# Nanobody designs against an MTH865 family protein

The target is an MTH865 family protein from Haloarchaeobius.

Target sequence: MDDDAVERELRAQLTAALESAEYPVADPFDLVPAIPGGPQTRFEVGEERYSAMELAVRLADYQSFPYESVDEVVDDVIAAMREEGLL

Starting nanobody, numbered sequentially along the chain: QVQLVESGGGLVQPGGRLRLSCAASGFTFDRLNVQWYRQSPGTERELVAAIFVKGDLTDYGDSVKGRFTISRDNAKTTVYLEMNSLKPEDTATYYCSAWQNGRLYWGRGTQVTVSS

Predicted complex (target, then binder):
Amino acid sequence: MDDDAVERELRAQLTAALESAEYPVADPFDLVPAIPGGPQTRFEVGEERYSAMELAVRLADYQSFPYESVDEVVDDVIAAMREEGLL
Amino acid sequence: QVQLVESGGGLVQPGGRLRLSCAASGFTFDRLNVQWYRQSPGTERELVAAIFVKGDLTDYGDSVKGRFTISRDNAKTTVYLEMNSLKPEDTATYYCSAWQNGRLYWGRGTQVTVSS
């Protein structure tokens, strides 16, 4: 699976997981409880898998809360994952 | 100024119990999500437990499920970690962490040693 396909699939996973949150969201640890599968929900990134809880902590220093929409948070999660070297 | 201070660590025998406290000051505590992490020398930090205000939800790392319990006392602005059935593998420095106003804060940690 090429890098563009990995990112596209990750965006779909993140959007589905995070669209149920109450926006605006000012705390990454308020996003995690909103995920339908719960804090241990896993996101597939190529052959790697990361839990929502793991990502919330790893990415906290790279993100710019608050977010006004699911698209805004997903864009910033993708960017933060690139900064952390997970994409 | 915000501060997280862990306490309650110590030396305990296998099968023993400890109660850790995370005293939070300067936070908006009734809205504060708190996590416990641990780290042993030569390893990465590992999630132990988390308590979320929204949804009144708690979560635990797989290695501690059923043995550890996280709780909060808003009047004392403190989060607790009750640790039961302790094993040598639980030996680590335990840190509490909380996010507020764009920053992730960490306490200094408290040492838990489980040894005969």

All structures and binding effects described here are computational predictions, with no experimental measurements behind them.

## CDR2 and the target's prolines

Design 1 introduces K54->R/D59->T into the starting nanobody, and predicted affinity increases. Binder K54 only grazes target E22, D30 and P33, whereas R54 rests against D30, an acidic neighbour that suits arginine. At binder position 59, threonine keeps the aspartate's contact with target P39 but lacks its hydrogen bond to Q40. Removing a negative charge may help against this acidic target, although either substitution could account for the gain. Both are carried forward, and this design becomes the template for further substitutions.

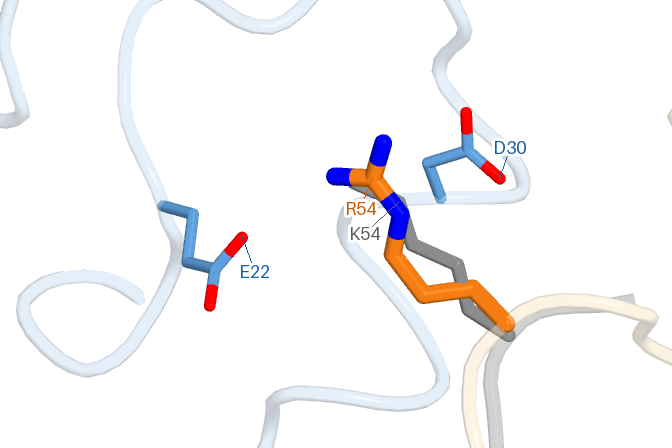
K54->R near target E22 and D30, with the old side chain in gray, the new one in orange and target residues in blue. Here and below, any dashes link polar atoms that lie close in one sampled model; the description keeps to bonds found in a majority of the models.

With T59->R, design 2 scores far below the template. The compact threonine lies against target P39, while the arginine variant has no reliable binding pose. A long, charged side chain may be hard to fit beside this loop, whatever the target's overall charge. T59 stays.

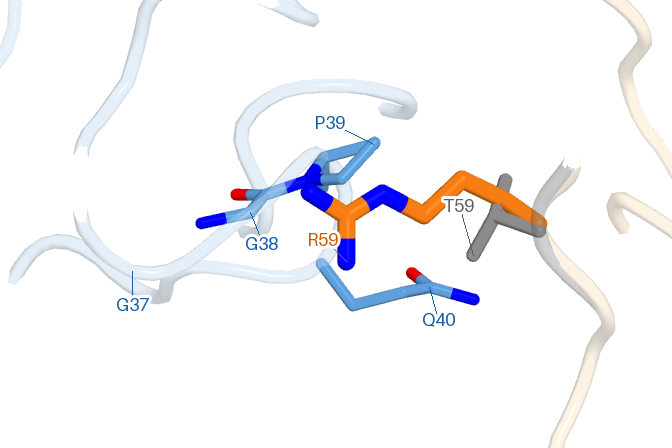
T59->R laid onto the template's pose, beside target G37, G38, P39 and Q40.

Design 3 combines A50->I/F52->I, and the modelled interface deteriorates sharply. Binder A50 has only a slight contact with target M53, and I50 reaches F29. I52 retains the phenylalanine's contacts with target F29 and P33 but gives up P39 and M53. Elsewhere, binder L47 gains target V57 and binder T59 gains M53, but binder N33 loses its hydrogen bond to the F29 backbone and binder L104 leaves F29 and V57. The two isoleucines appear to disturb the fit around F29, and neither is kept.

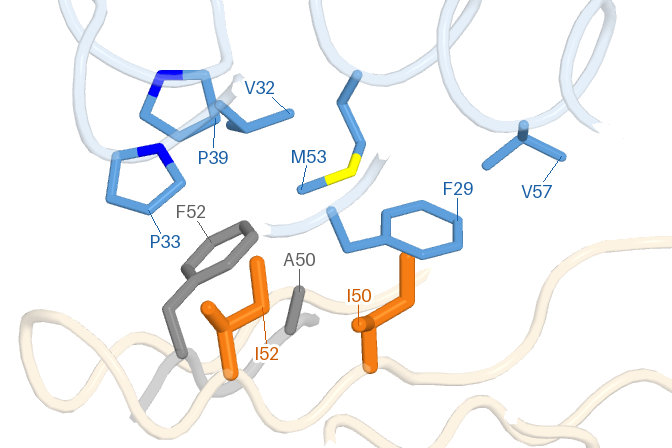
A50->I/F52->I among target F29, V32, P33, P39, M53 and V57.

Design 4 carries L57->D, and its predicted binding is much weaker. In the template, binder L57 covers target P33 and P39; with aspartate, the complex cannot be modelled with confidence. Proline rings offer a nonpolar surface and no hydrogen-bond donor, so a carboxylate here would probably shed water with little in return. The leucine is retained.

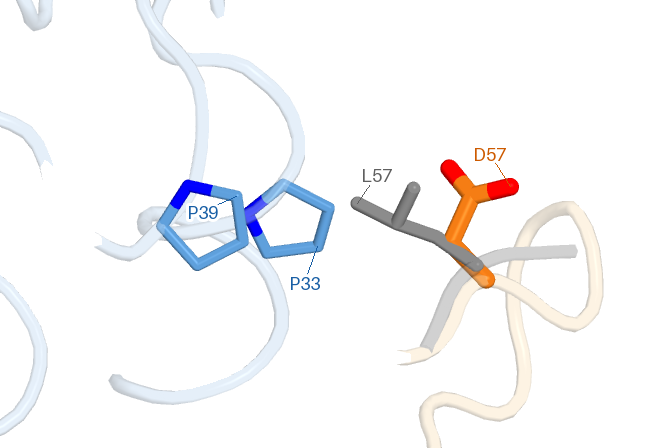
L57->D laid onto the template's pose, next to target P33 and P39.

## CDR3, CDR1 and CDR2 around target F29 and P39

In design 5, L104->I lowers predicted affinity steeply. Binder L104, in CDR3, sits against target F29, V57 and A60, and the isoleucine variant yields no dependable pose. The two side chains match in size and are both hydrophobic, so shape is the likely difference: isoleucine branches closer to the backbone. The template is unchanged.

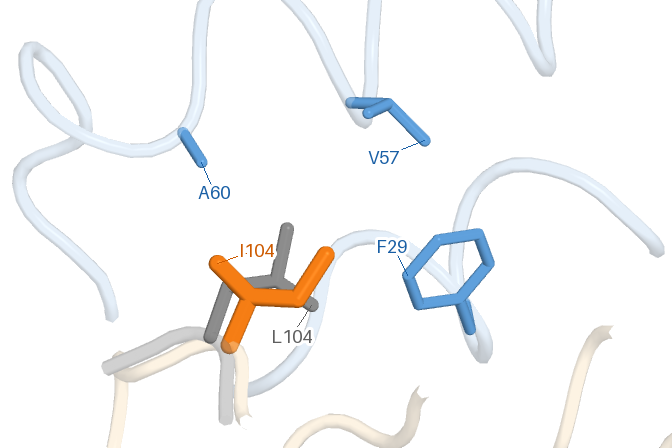
L104->I beside target F29, V57 and A60.

Design 6, R31->N/T59->D, scores far below the template. Binder R31 has no persistent target contact, T59 touches target P39, and the variant's placement is uncertain. The starting nanobody binds in the model with D59, so aspartate alone is an incomplete explanation. Both substitutions make the binder more negative, which may be unfavorable against an acidic target, but the contacts do not settle the cause. Both are dropped.

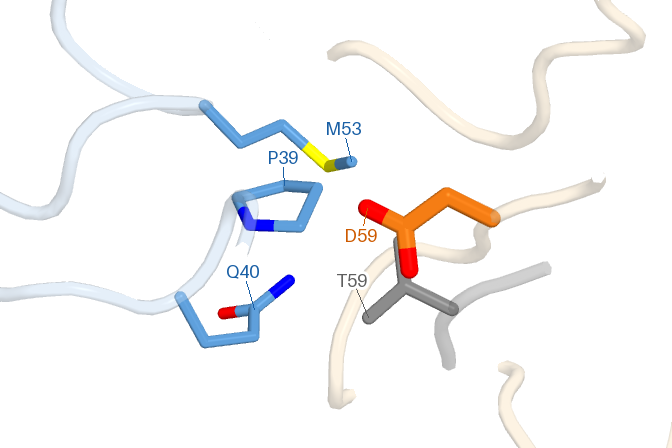
T59->D near target P39, Q40 and M53.

For design 7, the substitution is N33->T, and the modelled interface deteriorates severely. Binder N33, in CDR1, hydrogen-bonds to target D27, D30 and the backbone of F29, and also leans on F29. No trustworthy pose emerges with threonine. Its shorter, branched side chain probably cannot reproduce a network built on an amide that both donates and accepts hydrogen bonds. N33 remains.

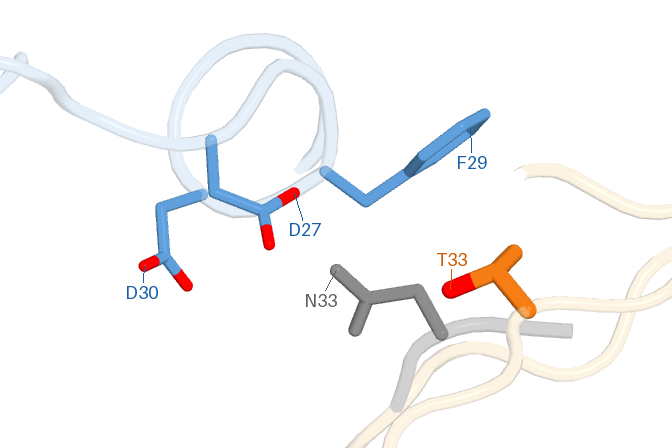
N33->T facing target D27, F29 and D30.

Design 8 pairs A50->R/T59->N, and predicted binding is far weaker. In the template, binder A50 just brushes target M53 and T59 contacts P39; the variant has no well-defined binding mode. An arginine may crowd the largely nonpolar space by position 50, though a cost from the asparagine cannot be excluded. Neither is adopted.

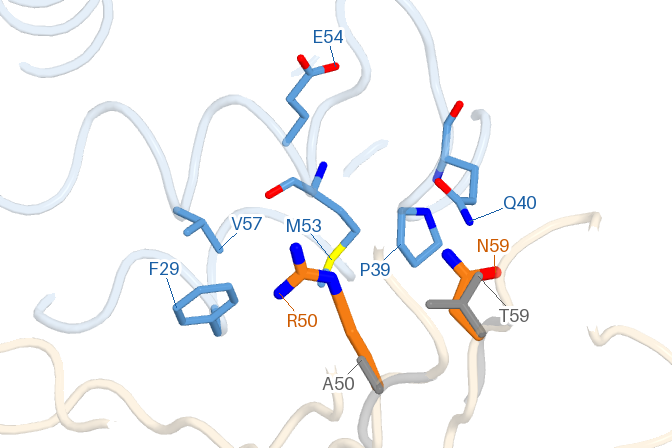
A50->R/T59->N laid onto the template's pose, with target F29, P39, Q40, M53, E54 and V57.

In design 9, G55->A raises predicted affinity steeply. Binder G55 makes no lasting contact, whereas the methyl group of A55 meets target P33. This extends the nonpolar cover that binder F52 and L57 give that proline, and alanine may also restrict the flexibility of CDR2. Binder E44 now lies near the like-charged target E54, a possible cost that is evidently outweighed. This design becomes the template, carrying R54, A55 and T59.

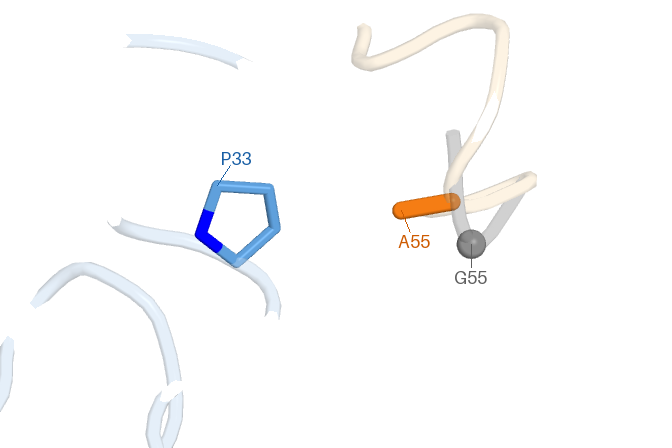
G55->A next to target P33.

## CDR1 at the target's acidic patch, with neighbouring loops

Design 10 introduces N33->K/W99->F and scores far below the new template. Binder N33 had anchored target D27, F29 and D30, while W99 spanned target D27, P28, F29, A60 and F65. The variant adopts a different pose. K33 contacts target Y62, hydrogen-bonds to its backbone and to S64, and forms a salt bridge with D76; F99 lies on target D61 and Q63. These contacts apparently fail to make up for those left behind, and both substitutions are discarded.

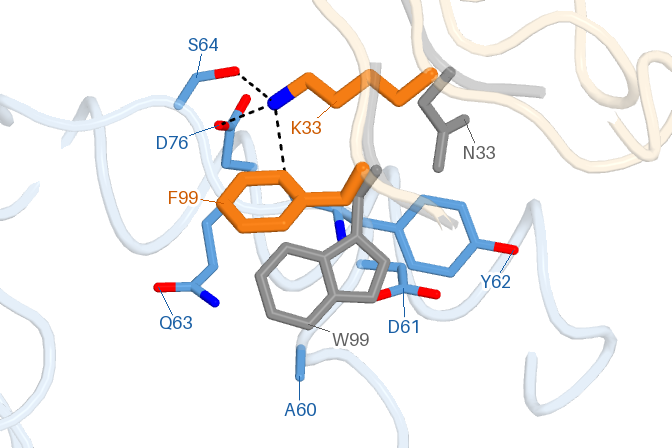
N33->K/W99->F with the old binder laid onto the new pose, near target A60, D61, Y62, Q63, S64 and D76.

Predicted affinity for design 11, N33->F, decreases greatly. The phenyl ring cannot supply asparagine's hydrogen bonds to target D27, D30 and the F29 backbone, and it contacts target M53 in a shifted pose. Binder R31 gains salt bridges to D27 and D30, binder R54 meets F29, and binder E44 is no longer close to target E54. However, binder Q35 loses F29 and binder L47 loses target Q40. Better charge pairing thus seems a poor substitute for the asparagine's fit, and N33 is kept.

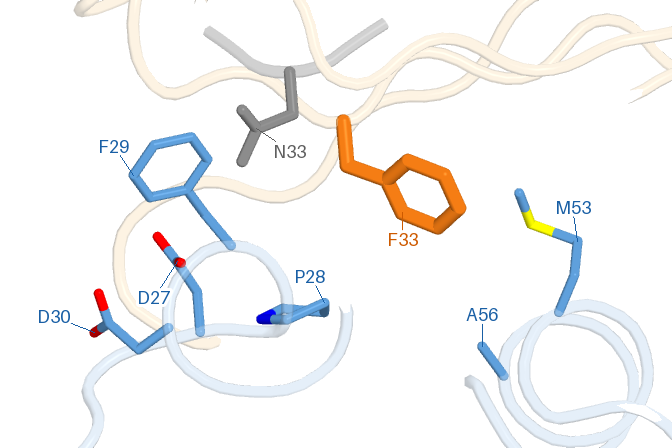
N33->F with target D27, P28, F29, D30, M53 and A56.

Design 12 has L57->F/T59->D, and predicted binding is weaker. Binder F57 keeps target P39 but loses the leucine's contact with P33. In this template, binder T59 both touches P39 and hydrogen-bonds to target Q40, and D59 does the same. Reduced cover of P33 is the visible difference, although the added negative charge may also contribute. The template stands.

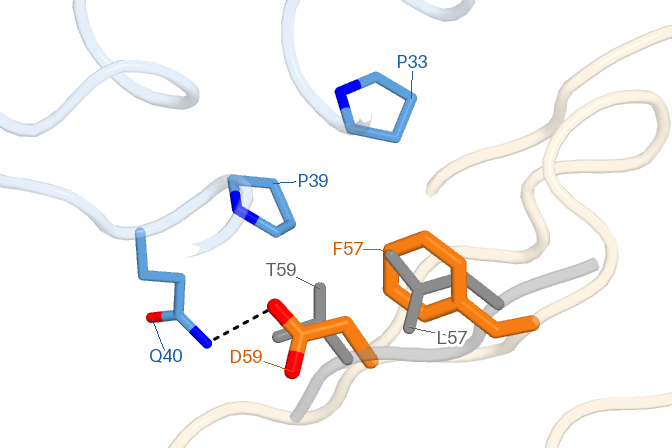
L57->F/T59->D beside target P33, P39 and Q40.

With N33->K/L104->Y in design 13, the modelled interface deteriorates drastically. Binder N33 normally engages target D27, F29 and D30, and L104 fits against target F29, V57 and A60, but the variant cannot be placed reliably. Lysine complements the aspartates in charge yet is longer than asparagine and cannot accept hydrogen bonds, while tyrosine is bulkier than leucine. Either change could disrupt the fit around F29, and neither is carried forward.

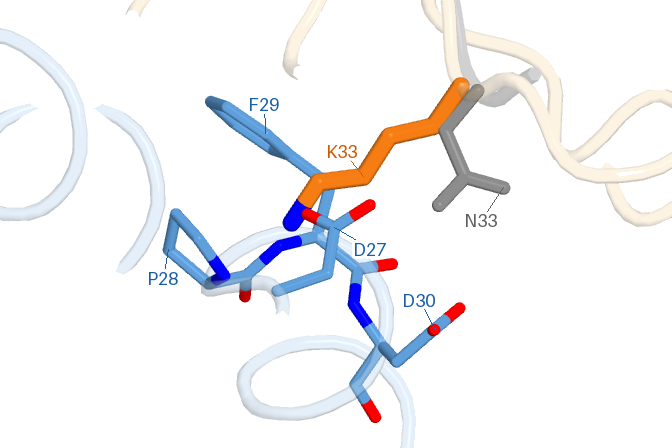
N33->K laid onto the template's pose, facing target D27, P28, F29 and D30.

## CDR2 on the hydrophobic patch

Design 14, F52->R, scores far below the template. Binder F52 lies among target F29, V32, P33, P39 and M53, all nonpolar, and arginine leaves the pose unresolved. The likely reason is that a flexible, charged side chain replaces a broad hydrophobic ring in a place with no close partner for the charge. F52 is retained.

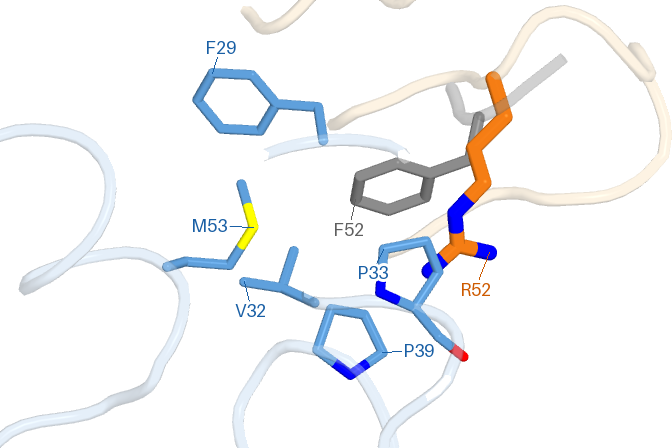
F52->R laid onto the template's pose, among target F29, V32, P33, P39 and M53.

Design 15 places the opposite charge there, F52->E, and predicted affinity decreases by a wide margin. No credible complex replaces the one in which the ring fills the target's hydrophobic patch. Glutamate would bring a carboxylate onto that surface, not far from target D30. Since both charges fare badly, loss of the nonpolar ring is probably the shared cause. The template again stays.

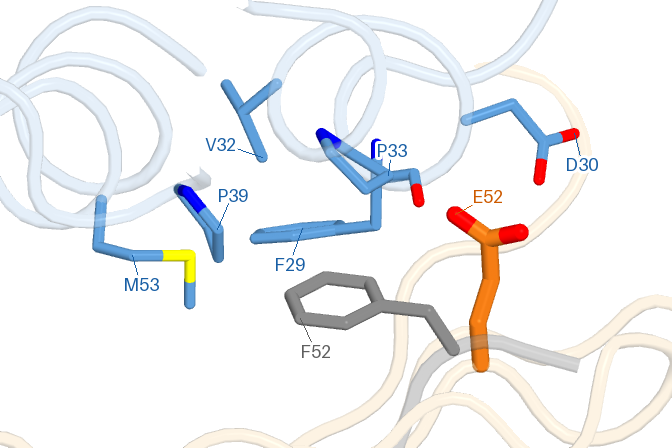
F52->E laid onto the template's pose, with target F29, D30, V32, P33, P39 and M53.

In design 16, T59->L/L104->V makes predicted binding much weaker. The variant's pose is too uncertain to assign contacts. Leucine at binder position 59 cannot provide threonine's side-chain hydrogen bonding near target Q40. Valine at binder position 104 is shorter than the leucine that reaches target F29, V57 and A60, and it branches near the backbone like the isoleucine of design 5. Their effects cannot be separated, and both are set aside.

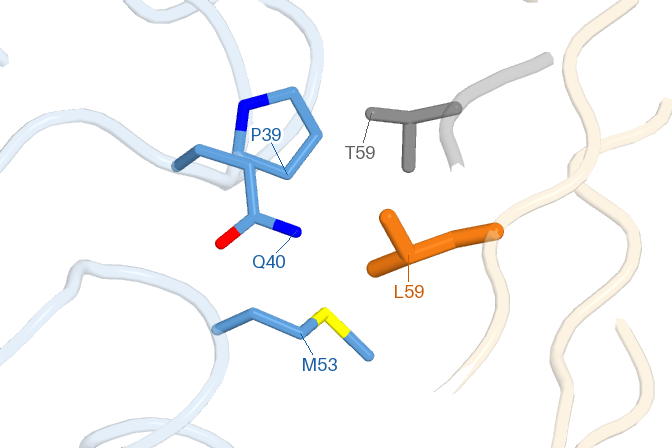
T59->L near target P39, Q40 and M53.

Design 17 combines F52->I/A55->K, and the modelled interface deteriorates markedly. Binder F52 and A55 both touch target P33 in the template, whereas the variant finds no convincing pose. Isoleucine covered less of the hydrophobic patch in design 3, and lysine puts a long, charged chain where a methyl group suffices. Either may be responsible, and neither is kept.

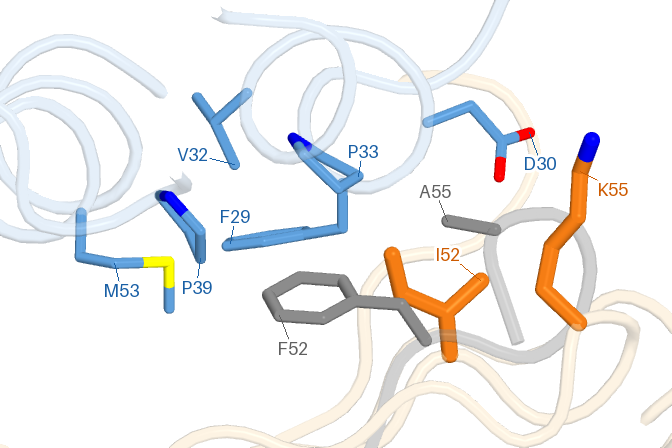
F52->I/A55->K laid onto the template's pose, with target F29, D30, V32, P33, P39 and M53.

With A50->T/A55->L, design 18 scores far below the template. Both binder alanines, one at the edge of target M53 and the other on target P33, give way to larger side chains, and no secure pose results. The gain from alanine at position 55 may depend on its small size, but crowding at position 50 could equally explain this result. Both alanines remain.

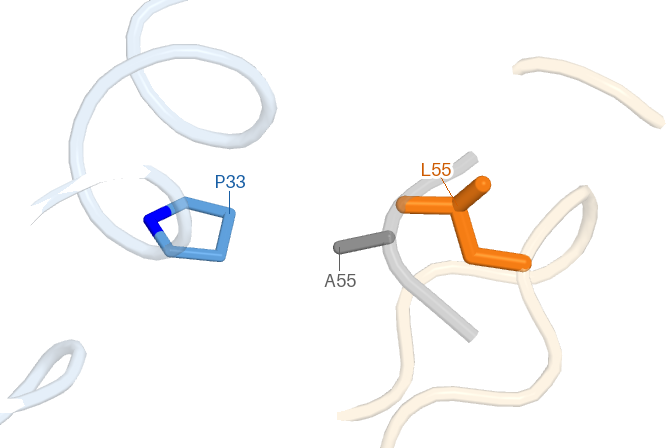
A55->L laid onto the template's pose, next to target P33.

Design 19 carries F52->S/L57->Y, and predicted affinity decreases sharply. Binder F52 and L57 share target P33 and P39 in the template, and the variant's binding mode is undetermined. Serine removes most of the nonpolar surface at position 52, and tyrosine at 57 may follow the prolines less closely than leucine does. Neither substitution is adopted.

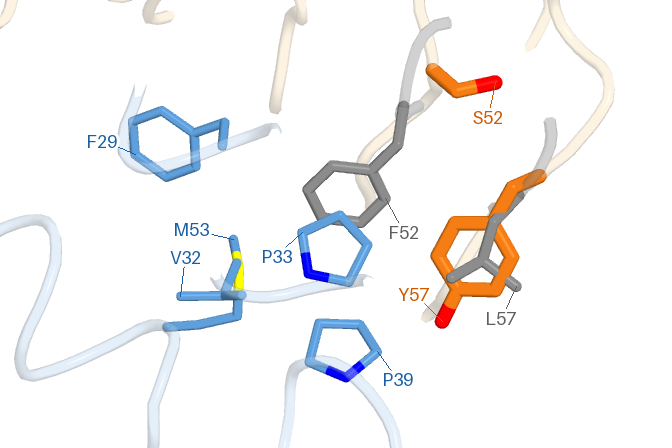
F52->S/L57->Y laid onto the template's pose, among target F29, V32, P33, P39 and M53.

## The whole interface

The best design overall is design 9, which carries K54->R/G55->A/D59->T. It scores far above the starting nanobody, and its interface is predicted with confidence.

Final sequence: QVQLVESGGGLVQPGGRLRLSCAASGFTFDRLNVQWYRQSPGTERELVAAIFVRADLTTYGDSVKGRFTISRDNAKTTVYLEMNSLKPEDTATYYCSAWQNGRLYWGRGTQVTVSS

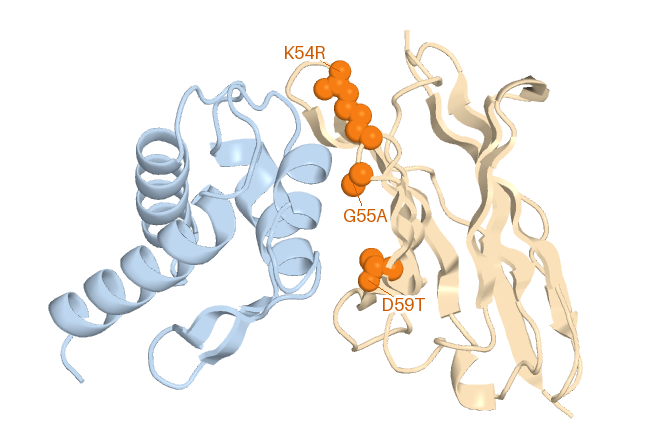
The final complex, with the target in pale blue, the binder in pale orange and the side chains that differ from the start as orange spheres.

The predictions favor a binder that closely surrounds target F29 and covers the adjoining nonpolar surface. Binder position 33 is best served by asparagine, whose amide engages target D27, D30 and the F29 backbone. Position 52 favors phenylalanine across target F29, V32, P33, P39 and M53. Position 104 favors leucine against target F29, V57 and A60, with even isoleucine faring badly. Binder W99 adds broad contact from target D27 and P28 to F65, although it is never substituted alone. Binder Q35 also touches F29, and binder Y37 and W106 meet target V57; these go untested.

Around the target's prolines, the models prefer alanine at binder position 55, the only improvement traced to a single substitution, and leucine at 57. Threonine at 59, beside target P39 and Q40, and arginine at 54, near target D30, are favored as a pair. Alanine appears the safest choice at 50, though larger residues are tried there only in combination.

The predictions argue against charge on the hydrophobic patch at binder positions 52 and 57, arginine at 59, and reshaping the side chains at 33 and 104. On this acidic target, a close nonpolar fit and well-placed hydrogen bonds appear to matter more than additional salt bridges.